# Nanobody binding around a helical tyrosine of a Leptospira phage CI repressor

A tyrosine, flanked along its helix by two glutamates, lay at the centre of the modelled nanobody site on the bacteriophage CI repressor protein from Leptospira.

Target sequence: MEHDNTEIISEEIAERFTYALEYLKKNFGETQNSIASRMKIASSNLSRIANRKIPLTWPMAITFEYVTDVSAEWVFYGKADMFVDKKRGGNFTDDEIRFFTKIKKNAELFKIVKALSMTKSDKYELILNLVLNLNK

Starting nanobody (VHH): QVKLQQSGGGLVQPGGSLRLSCAASESVFDLAILGWYRQAPGNQRELVATINSRELTNYADSVKGRFTISRDNAKNTVYLQMNNLEPGDTAVYYCNLKKYLLSGGKDEYWGQGTQVTVSS

This is the structural model for those sequences.
């Protein structure tokens, strides 16, 4: 009955909901005020859910999903992809995203990867063998 | 592989203060939820405090007003300031870093633990 208008504040639901709000702002520029306006509710309702002042109800989670594509099933149960339309998360796996993030945050690694992308492919086996030997 | 290296802790008298630190080996704090948990002998590990990337905090009732969690993203470090310590705060304290994944799962990392002992 947990997704049938629960009145109990779940720490895990609040944590995932707040994570989604931060993700939407950082990656898509969607502000809490704009999301609340599209949901036709006061922005304070989203803040109160995020601050564990009131519970997230299932109808609210479904409305949030409709507006943002963040999966209500993920918010409530931690099961299913975070977004119902994977295009908002891109076509990359979680491992690929972690790898790209690592490259972007290390300037020397970024320069190496960029140089490799400009190298003819018939040199790749030689380069790979050199790198593997350095790891011995 | 992310490593969380803890420091701080030790023996302190009731009413005293300690500050715990936990530094990540890599820059992984973006969208990360950082936390402190504790485990006394014979008990389950319990939440003490969390802080998210917007510095929104959450505290266990038993530590509200006495403990303060904070983060320094430039140093990849999370802190727990523990004031007015009581014997009931005696435990091994663990830092935690959590990131939710687009697949619906999570990446979760734990520090090695540090002993805090509050005894007269």
């Amino acid at each position: 009955m947990e997704h049938d208008n629960t009145e109990i504040i779940s720490e895990e639901i609040a944590e995932r909901f707040t994570y989604a709000l931060e993700y939407l702002k950082k990656n898509f520029g969607e502000t809490q005020n704009s999301i609340a306006s599209r949901m036709k509710i006061a922005s304070s309702n989203l803040s109160r859910i995020a601050n564990r002042k009131i519970p997230l109800t299932w109808p609210m989670a479904i409305t949030f999903e409709y507006v943002t594509d963040v999966s209500a099933e993920w918010v409530f149960y931690g099961k299913a992809d975070m977004f119902v339309d994977k295009k908002r998360g891109g076509n990359f796996t979680d491992d690929e995203i972690r790898f790209f993030t690592k490259i972007k945050k290390n300037a020397e690694l970024f320069k190496i990867v960029k140089a490799l992308s400009m190298t003819k492919s018939d040199k790749y086996e030689l380069i790979l063998n050199l790198v593997l030997n350095l790891n011995k | 592989q992310v490593k969380l290296q803890q420091s701080g802790g030790g023996l302190v008298q009731p009413g005293g203060s300690l500050r715990l630190s936990c530094a990540a080996s890599e820059s992984v704090f973006d969208l990360a939820i950082l936390g402190w948990y504790r485990q006394a002998p014979g008990n389950q590990r319990e939440l003490v405090a969390t802080i998210n990337s917007r510095e929104l905090t959450n505290y266990a009732d038993s530590v509200k007003g006495r403990f303060t969690i904070s983060r320094d993203n430039a140093k990849n470090t999370v802190y727990l300031q523990m004031n007015n310590l009581e014997p009931g705060d005696t435990a091994v304290y663990y830092c935690n870093l959590k990131k939710y994944l687009l697949s619906g799962g999570k990446d979760e990392y734990w520090g090695q633990g540090t002993q805090v002992t509050v005894s007269s």

All structures and outcomes were computed, not measured, with binding inferred by scoring predicted interfaces. A script chose the swaps and applied them to the reference, meaning the best design so far. Numbering is sequential along each chain and follows no antibody scheme.

## CDR3 and the central tyrosine

The CDR3 mutant L102P+S103P scored far below the starting reference. Binder Leu102 had rested against target Tyr23 and Phe83 and paired its backbone with Met82, while binder Ser103 hydrogen-bonded to target Asp94. The mutant could not be placed reliably. Proline lacks an amide hydrogen and restricts the backbone, so two in a row may have disrupted this arrangement.

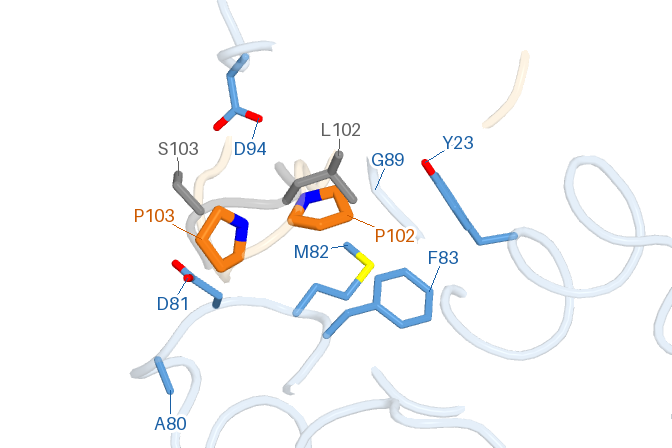
L102P+S103P overlaid on the reference pose near target Tyr23, Met82 and Asp94, with old side chains gray, new ones orange and target residues blue. Each close-up shows one of several predicted models, with close polar atoms joined by dashes; only those that persist from model to model count as bonds in the text.

Predicted affinity was much lower for I33T+Y100W+L101Y. Binder Ile33, in CDR1, had touched target Glu15 and the central Tyr19. Binder Tyr100 had nestled among those two, Arg16 and Trp74, and Leu101 had lain against target Asp94. No dependable complex emerged, leaving crowding by the larger rings as one possible cause.

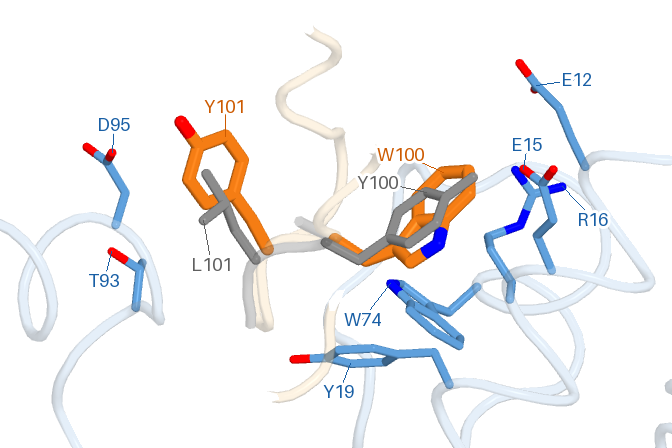
Y100W+L101Y beside target Glu15, Arg16, Tyr19 and Trp74.

Y100H+L101D was also far inferior by the score, and its binding mode was uncertain. Histidine offered a smaller ring to the pocket beside target Trp74, while aspartate put a negative charge where leucine had met target Asp94. Either could have hurt.

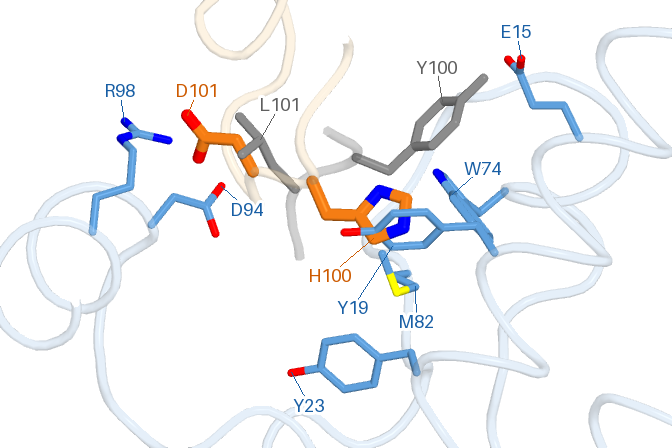
Y100H+L101D superimposed on the reference pose, with target Glu15, Tyr19, Trp74 and Asp94.

With L101Q+G104Y, predicted affinity fell sharply. The backbone of binder Gly104 had hydrogen-bonded to target Trp74, and a bulky tyrosine may not have suited that loop shape. Without a trustworthy structure, its effect could not be separated from that of the more polar side chain at binder position 101.

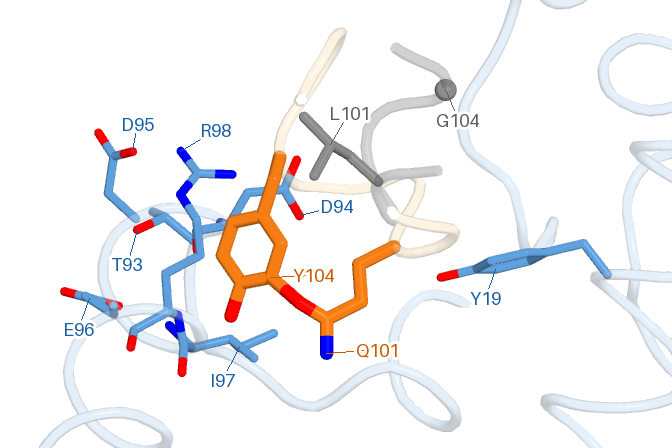
L101Q+G104Y laid onto the reference pose, with target Tyr19, Asp94 and Arg98.

## CDR1, CDR2 and the helix face

L31F+S53Y scored far below the reference. Binder Leu31 had fitted among target Tyr19, Glu22, Tyr23 and Lys26, and Ser53 in CDR2 had hydrogen-bonded to target Glu22. Aromatic rings may have been too large so close to the helix, although the prediction gave no firm placement.

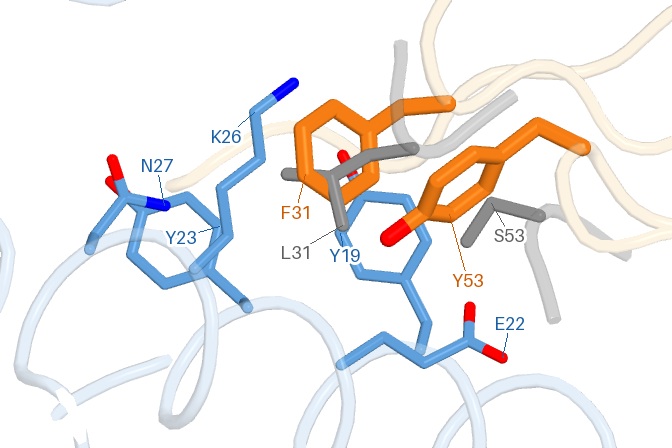
L31F+S53Y near target Tyr19, Glu22, Tyr23 and Lys26.

The mutant S27D+L101Y had much lower predicted affinity. Binder Ser27 had only grazed target Lys105, whereas Leu101 had leaned on target Asp94. The new complex was too uncertain for its contacts to explain the loss.

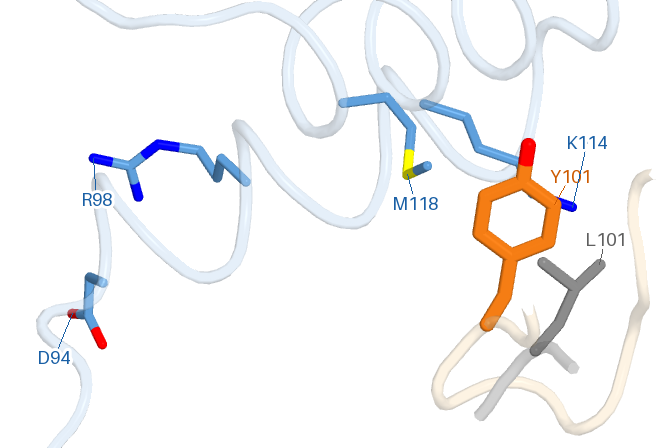
L101Y with target Asp94, Arg98, Lys114 and Met118.

By the score, I33Y+L56M+L101Y was greatly inferior. Binder Leu56 had made only glancing contact around target Thr18 and Ala50, but Ile33 had sat directly against the helix, where tyrosine might not fit. All three mutants carrying L101Y lacked a reliable pose, which cast suspicion on that swap without isolating it.

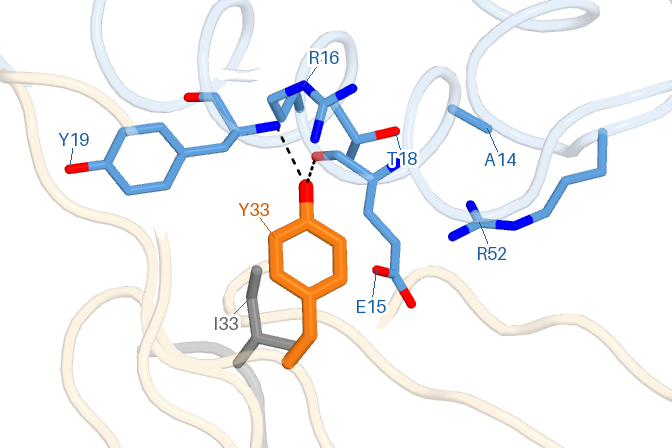
I33Y beside target Glu15, Thr18 and Tyr19.

N52L+L56F+Y100F scored far above the starting design and became the reference. In CDR2, Asn52 had hydrogen-bonded to target Glu22, whereas Leu52 lay against target Thr18, Tyr19 and Glu22. Binder Phe56 settled onto target Thr18, Leu21 and Ala50, and Phe100 stayed in its pocket without the hydroxyl bond to target Glu15.

Elsewhere, binder Leu31 gained a backbone hydrogen bond to target Tyr19, and binder Glu55 a salt bridge to target Lys25, while CDR2 residues Ser53 and Arg54 let go of target Glu22. Better coverage of the helix's nonpolar surface was a plausible reason for the gain, though none of the swaps was tested alone.

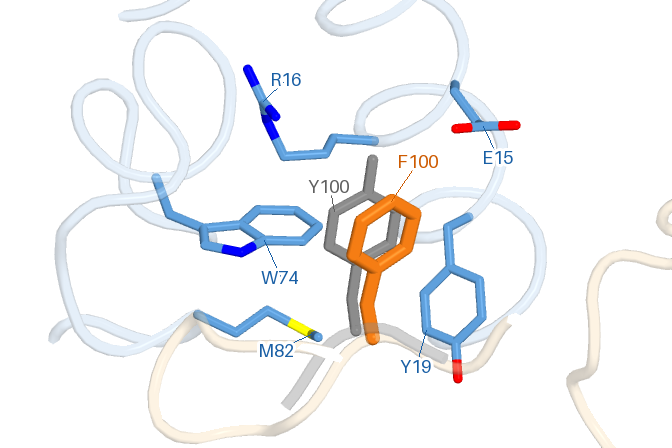
Y100F among target Glu15, Arg16, Tyr19, Trp74 and Met82.

L31V+N58Q left predicted affinity about level and was not kept. The shorter binder Val31 reached the same four target residues as leucine. Binder Gln58 retained asparagine's hydrogen bond to target Glu11 and added one to Arg52. Binder Lys99 also came near the like-charged target Arg98, possibly offsetting any benefit.

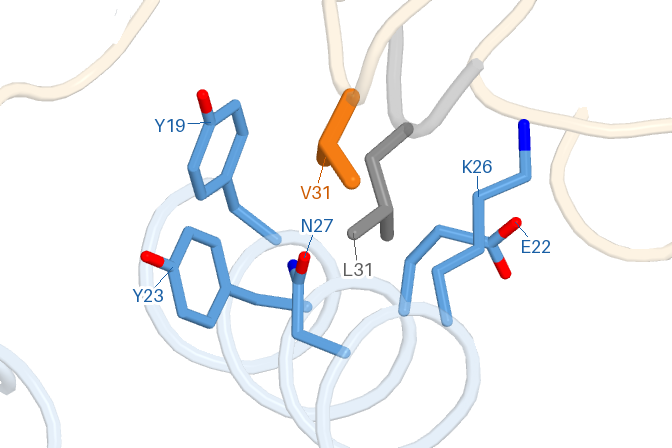
L31V against target Tyr19, Glu22, Tyr23 and Lys26.

## The aromatic pocket and its charged rim

S27T+F100Y+L101V scored on a par with the reference, which stayed in place. Binder Tyr100 recovered the hydrogen bond to target Glu15, Val101 still touched target Asp94, and Thr27 in CDR1 had no lasting partner. In this combination, restoring the hydroxyl brought no net advantage.

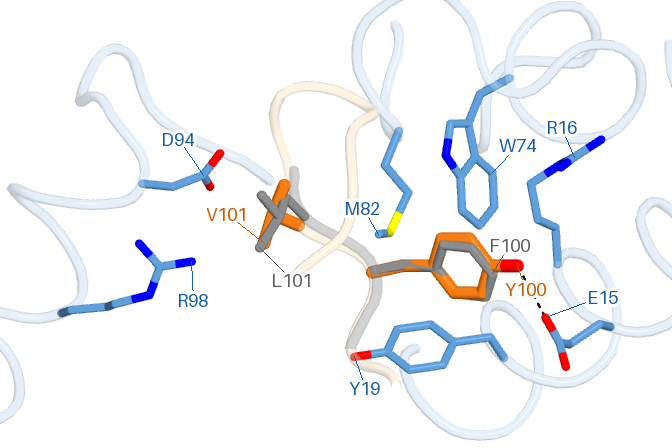
F100Y+L101V with target Glu15, Tyr19, Trp74 and Asp94.

For N58E+F100I, predicted affinity was far lower. Binder Glu58 lost the hydrogen bond to target Glu11, a fellow acid that may have repelled it. Binder Ile100 remained in the pocket but no longer reached target Glu15. Target Tyr19 also lost its bond to binder Leu31 and its packing with binder Ile33 and Leu52, suggesting a poorer fit across several loops.

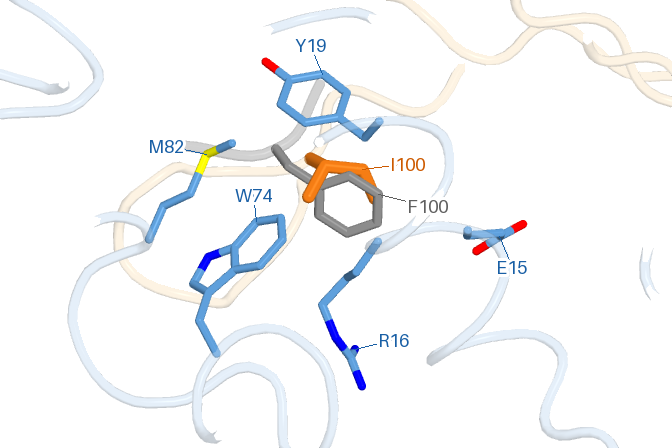
F100I among target Glu15, Arg16, Tyr19 and Trp74.

F56W+F100G+G104M fell far below the reference, with no convincing bound arrangement. Glycine removed the ring that had filled the space between target Tyr19 and Trp74, a likely cost. Added bulk at binder positions 56 and 104 could also have contributed.

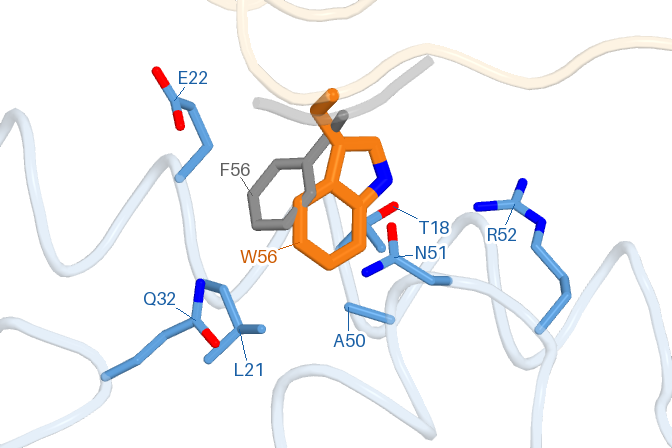
F56W overlaid on the reference pose beside target Thr18, Leu21, Glu22 and Ala50.

K98G+S103Y proved far inferior by the score. The swaps removed the binder lysine that had formed a salt bridge with target Glu15 and the serine that had bonded to target Asp94. Losing these polar links may have mattered, but the mutant's position was unresolved.

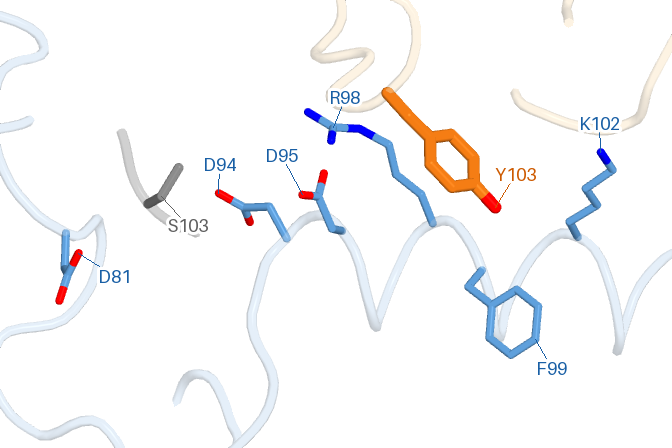
S103Y laid onto the reference pose near target Asp81, Asp94 and Arg98.

I33R+N58W+K99M had lower predicted affinity than the reference. Binder Arg33 formed a salt bridge with target Glu15 but gave up isoleucine's contact with Tyr19. Binder Trp58 still touched target Arg52 without bonding to Glu11, and binder position 99 remained peripheral. Despite new contacts elsewhere, the backbone bonds from binder Leu31 and Phe100 to target Tyr19 disappeared, so the added charge pair apparently did not make up for losses at the centre.

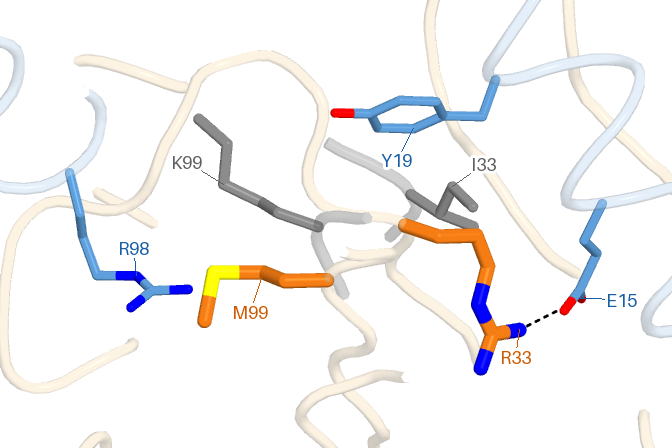
I33R+K99M with target Glu15, Tyr19 and Arg98.

## The CDR3 tip and the target loop around Met82

F100Y+L102T scored above the reference and replaced it. Binder Tyr100 again hydrogen-bonded to target Glu15. Binder Thr102 kept the contact with target Tyr23 and the backbone pairing with Met82, while shedding leucine's packing against target Met82, Phe83, Gly89 and Ile97. Backbone bonds from binder positions 102 and 103 to target Asp94 also went. The earlier level result involving F100Y hinted that threonine, or the combination, mattered, but the contacts did not clearly explain the gain.

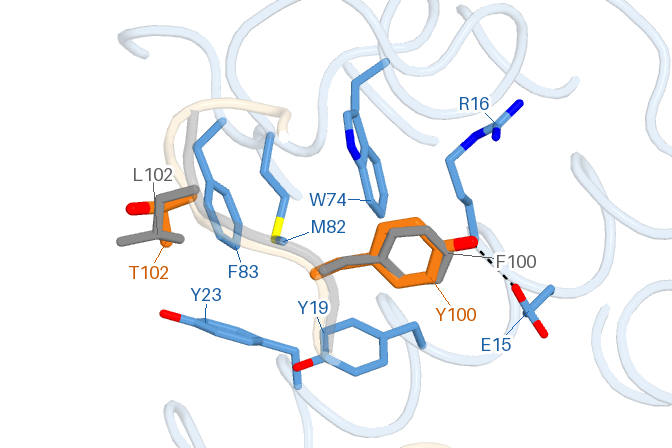
F100Y+L102T beside target Glu15, Tyr19, Tyr23, Met82 and Phe83.

Against this new reference, F56V+S103R+G104L was inferior by the score. Binder Val56 only skimmed the patch that phenylalanine had covered, and Arg103 hardly reached target Asp81. Binder Leu104 gained contacts with target Lys79 and Ala80 and a backbone bond to Asp81. The loss of the CDR2 ring plausibly outweighed these additions.

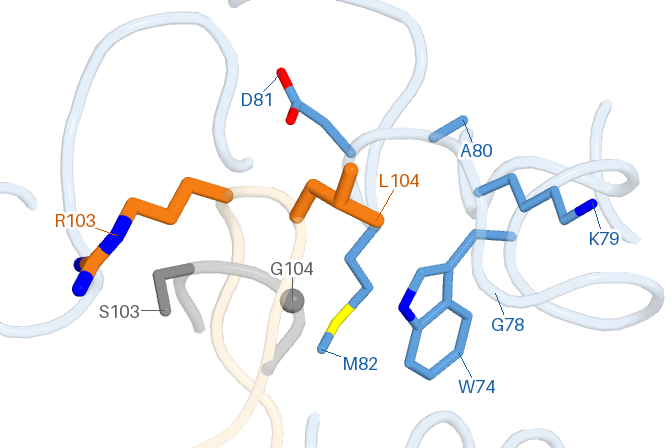
S103R+G104L near target Lys79, Ala80, Asp81 and Met82.

Predicted affinity dropped steeply with N58H+Y100W+T102M. Binder His58 lost the bond to target Glu11. Binder Trp100 still bonded to target Glu15 but reached Glu12 and left Tyr19, which also lost its links to binder Leu31, Ile33 and Leu52. Binder Met102 added packing against target Met82 and Phe83, and CDR3 gained backbone bonds, but these seemingly could not replace the hold on the central tyrosine.

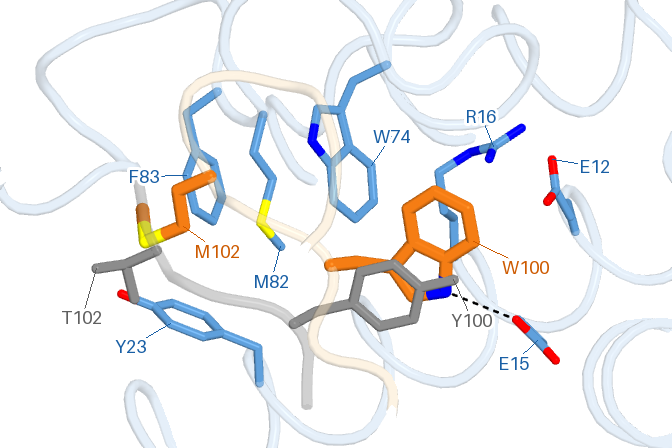
Y100W+T102M with target Glu12, Glu15, Tyr23, Trp74 and Met82.

## The whole interface

The best design carried N52L+L56F+L102T, with position 100 back at its original tyrosine. It scored far above the start, and its interface was predicted with confidence.

Final nanobody: QVKLQQSGGGLVQPGGSLRLSCAASESVFDLAILGWYRQAPGNQRELVATILSREFTNYADSVKGRFTISRDNAKNTVYLQMNNLEPGDTAVYYCNLKKYLTSGGKDEYWGQGTQVTVSS

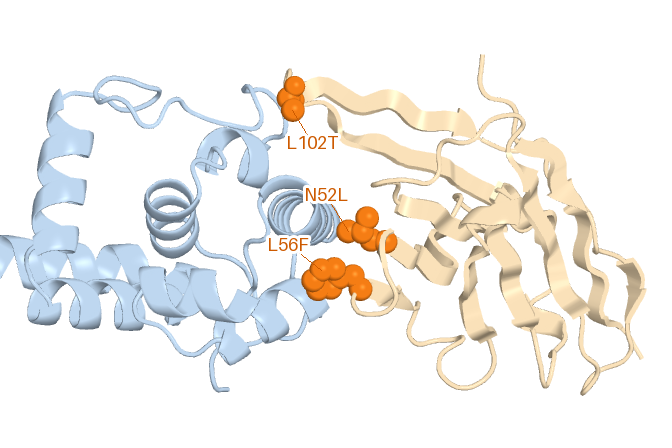
The final complex, with the target pale blue, the binder pale orange and the side chains changed by N52L+L56F+L102T as orange spheres.

The predictions favored a binder that enclosed target Tyr19 with all three CDRs. That meant tyrosine or phenylalanine at binder position 100, leucine or valine at 31, isoleucine at 33 and leucine at 52, with phenylalanine at 56 covering target Thr18, Leu21 and Ala50.

Around this core, the better-scoring designs kept an amide side chain at binder position 58 for target Glu11, along with salt bridges from binder Lys98 to target Glu15 and binder Asp30 to target Lys26. At binder position 102, a small threonine was enough to retain the backbone pairing with target Met82.

The predictions disfavored mutants with prolines at the CDR3 tip, tyrosine at binder position 101, bulky residues at 33, 103 or 104, or tryptophan, histidine, isoleucine or glycine at 100. These swaps always came with others, so each warning is tentative. The most consistent pattern to avoid was gaining contacts at the edge while loosening those around target Tyr19.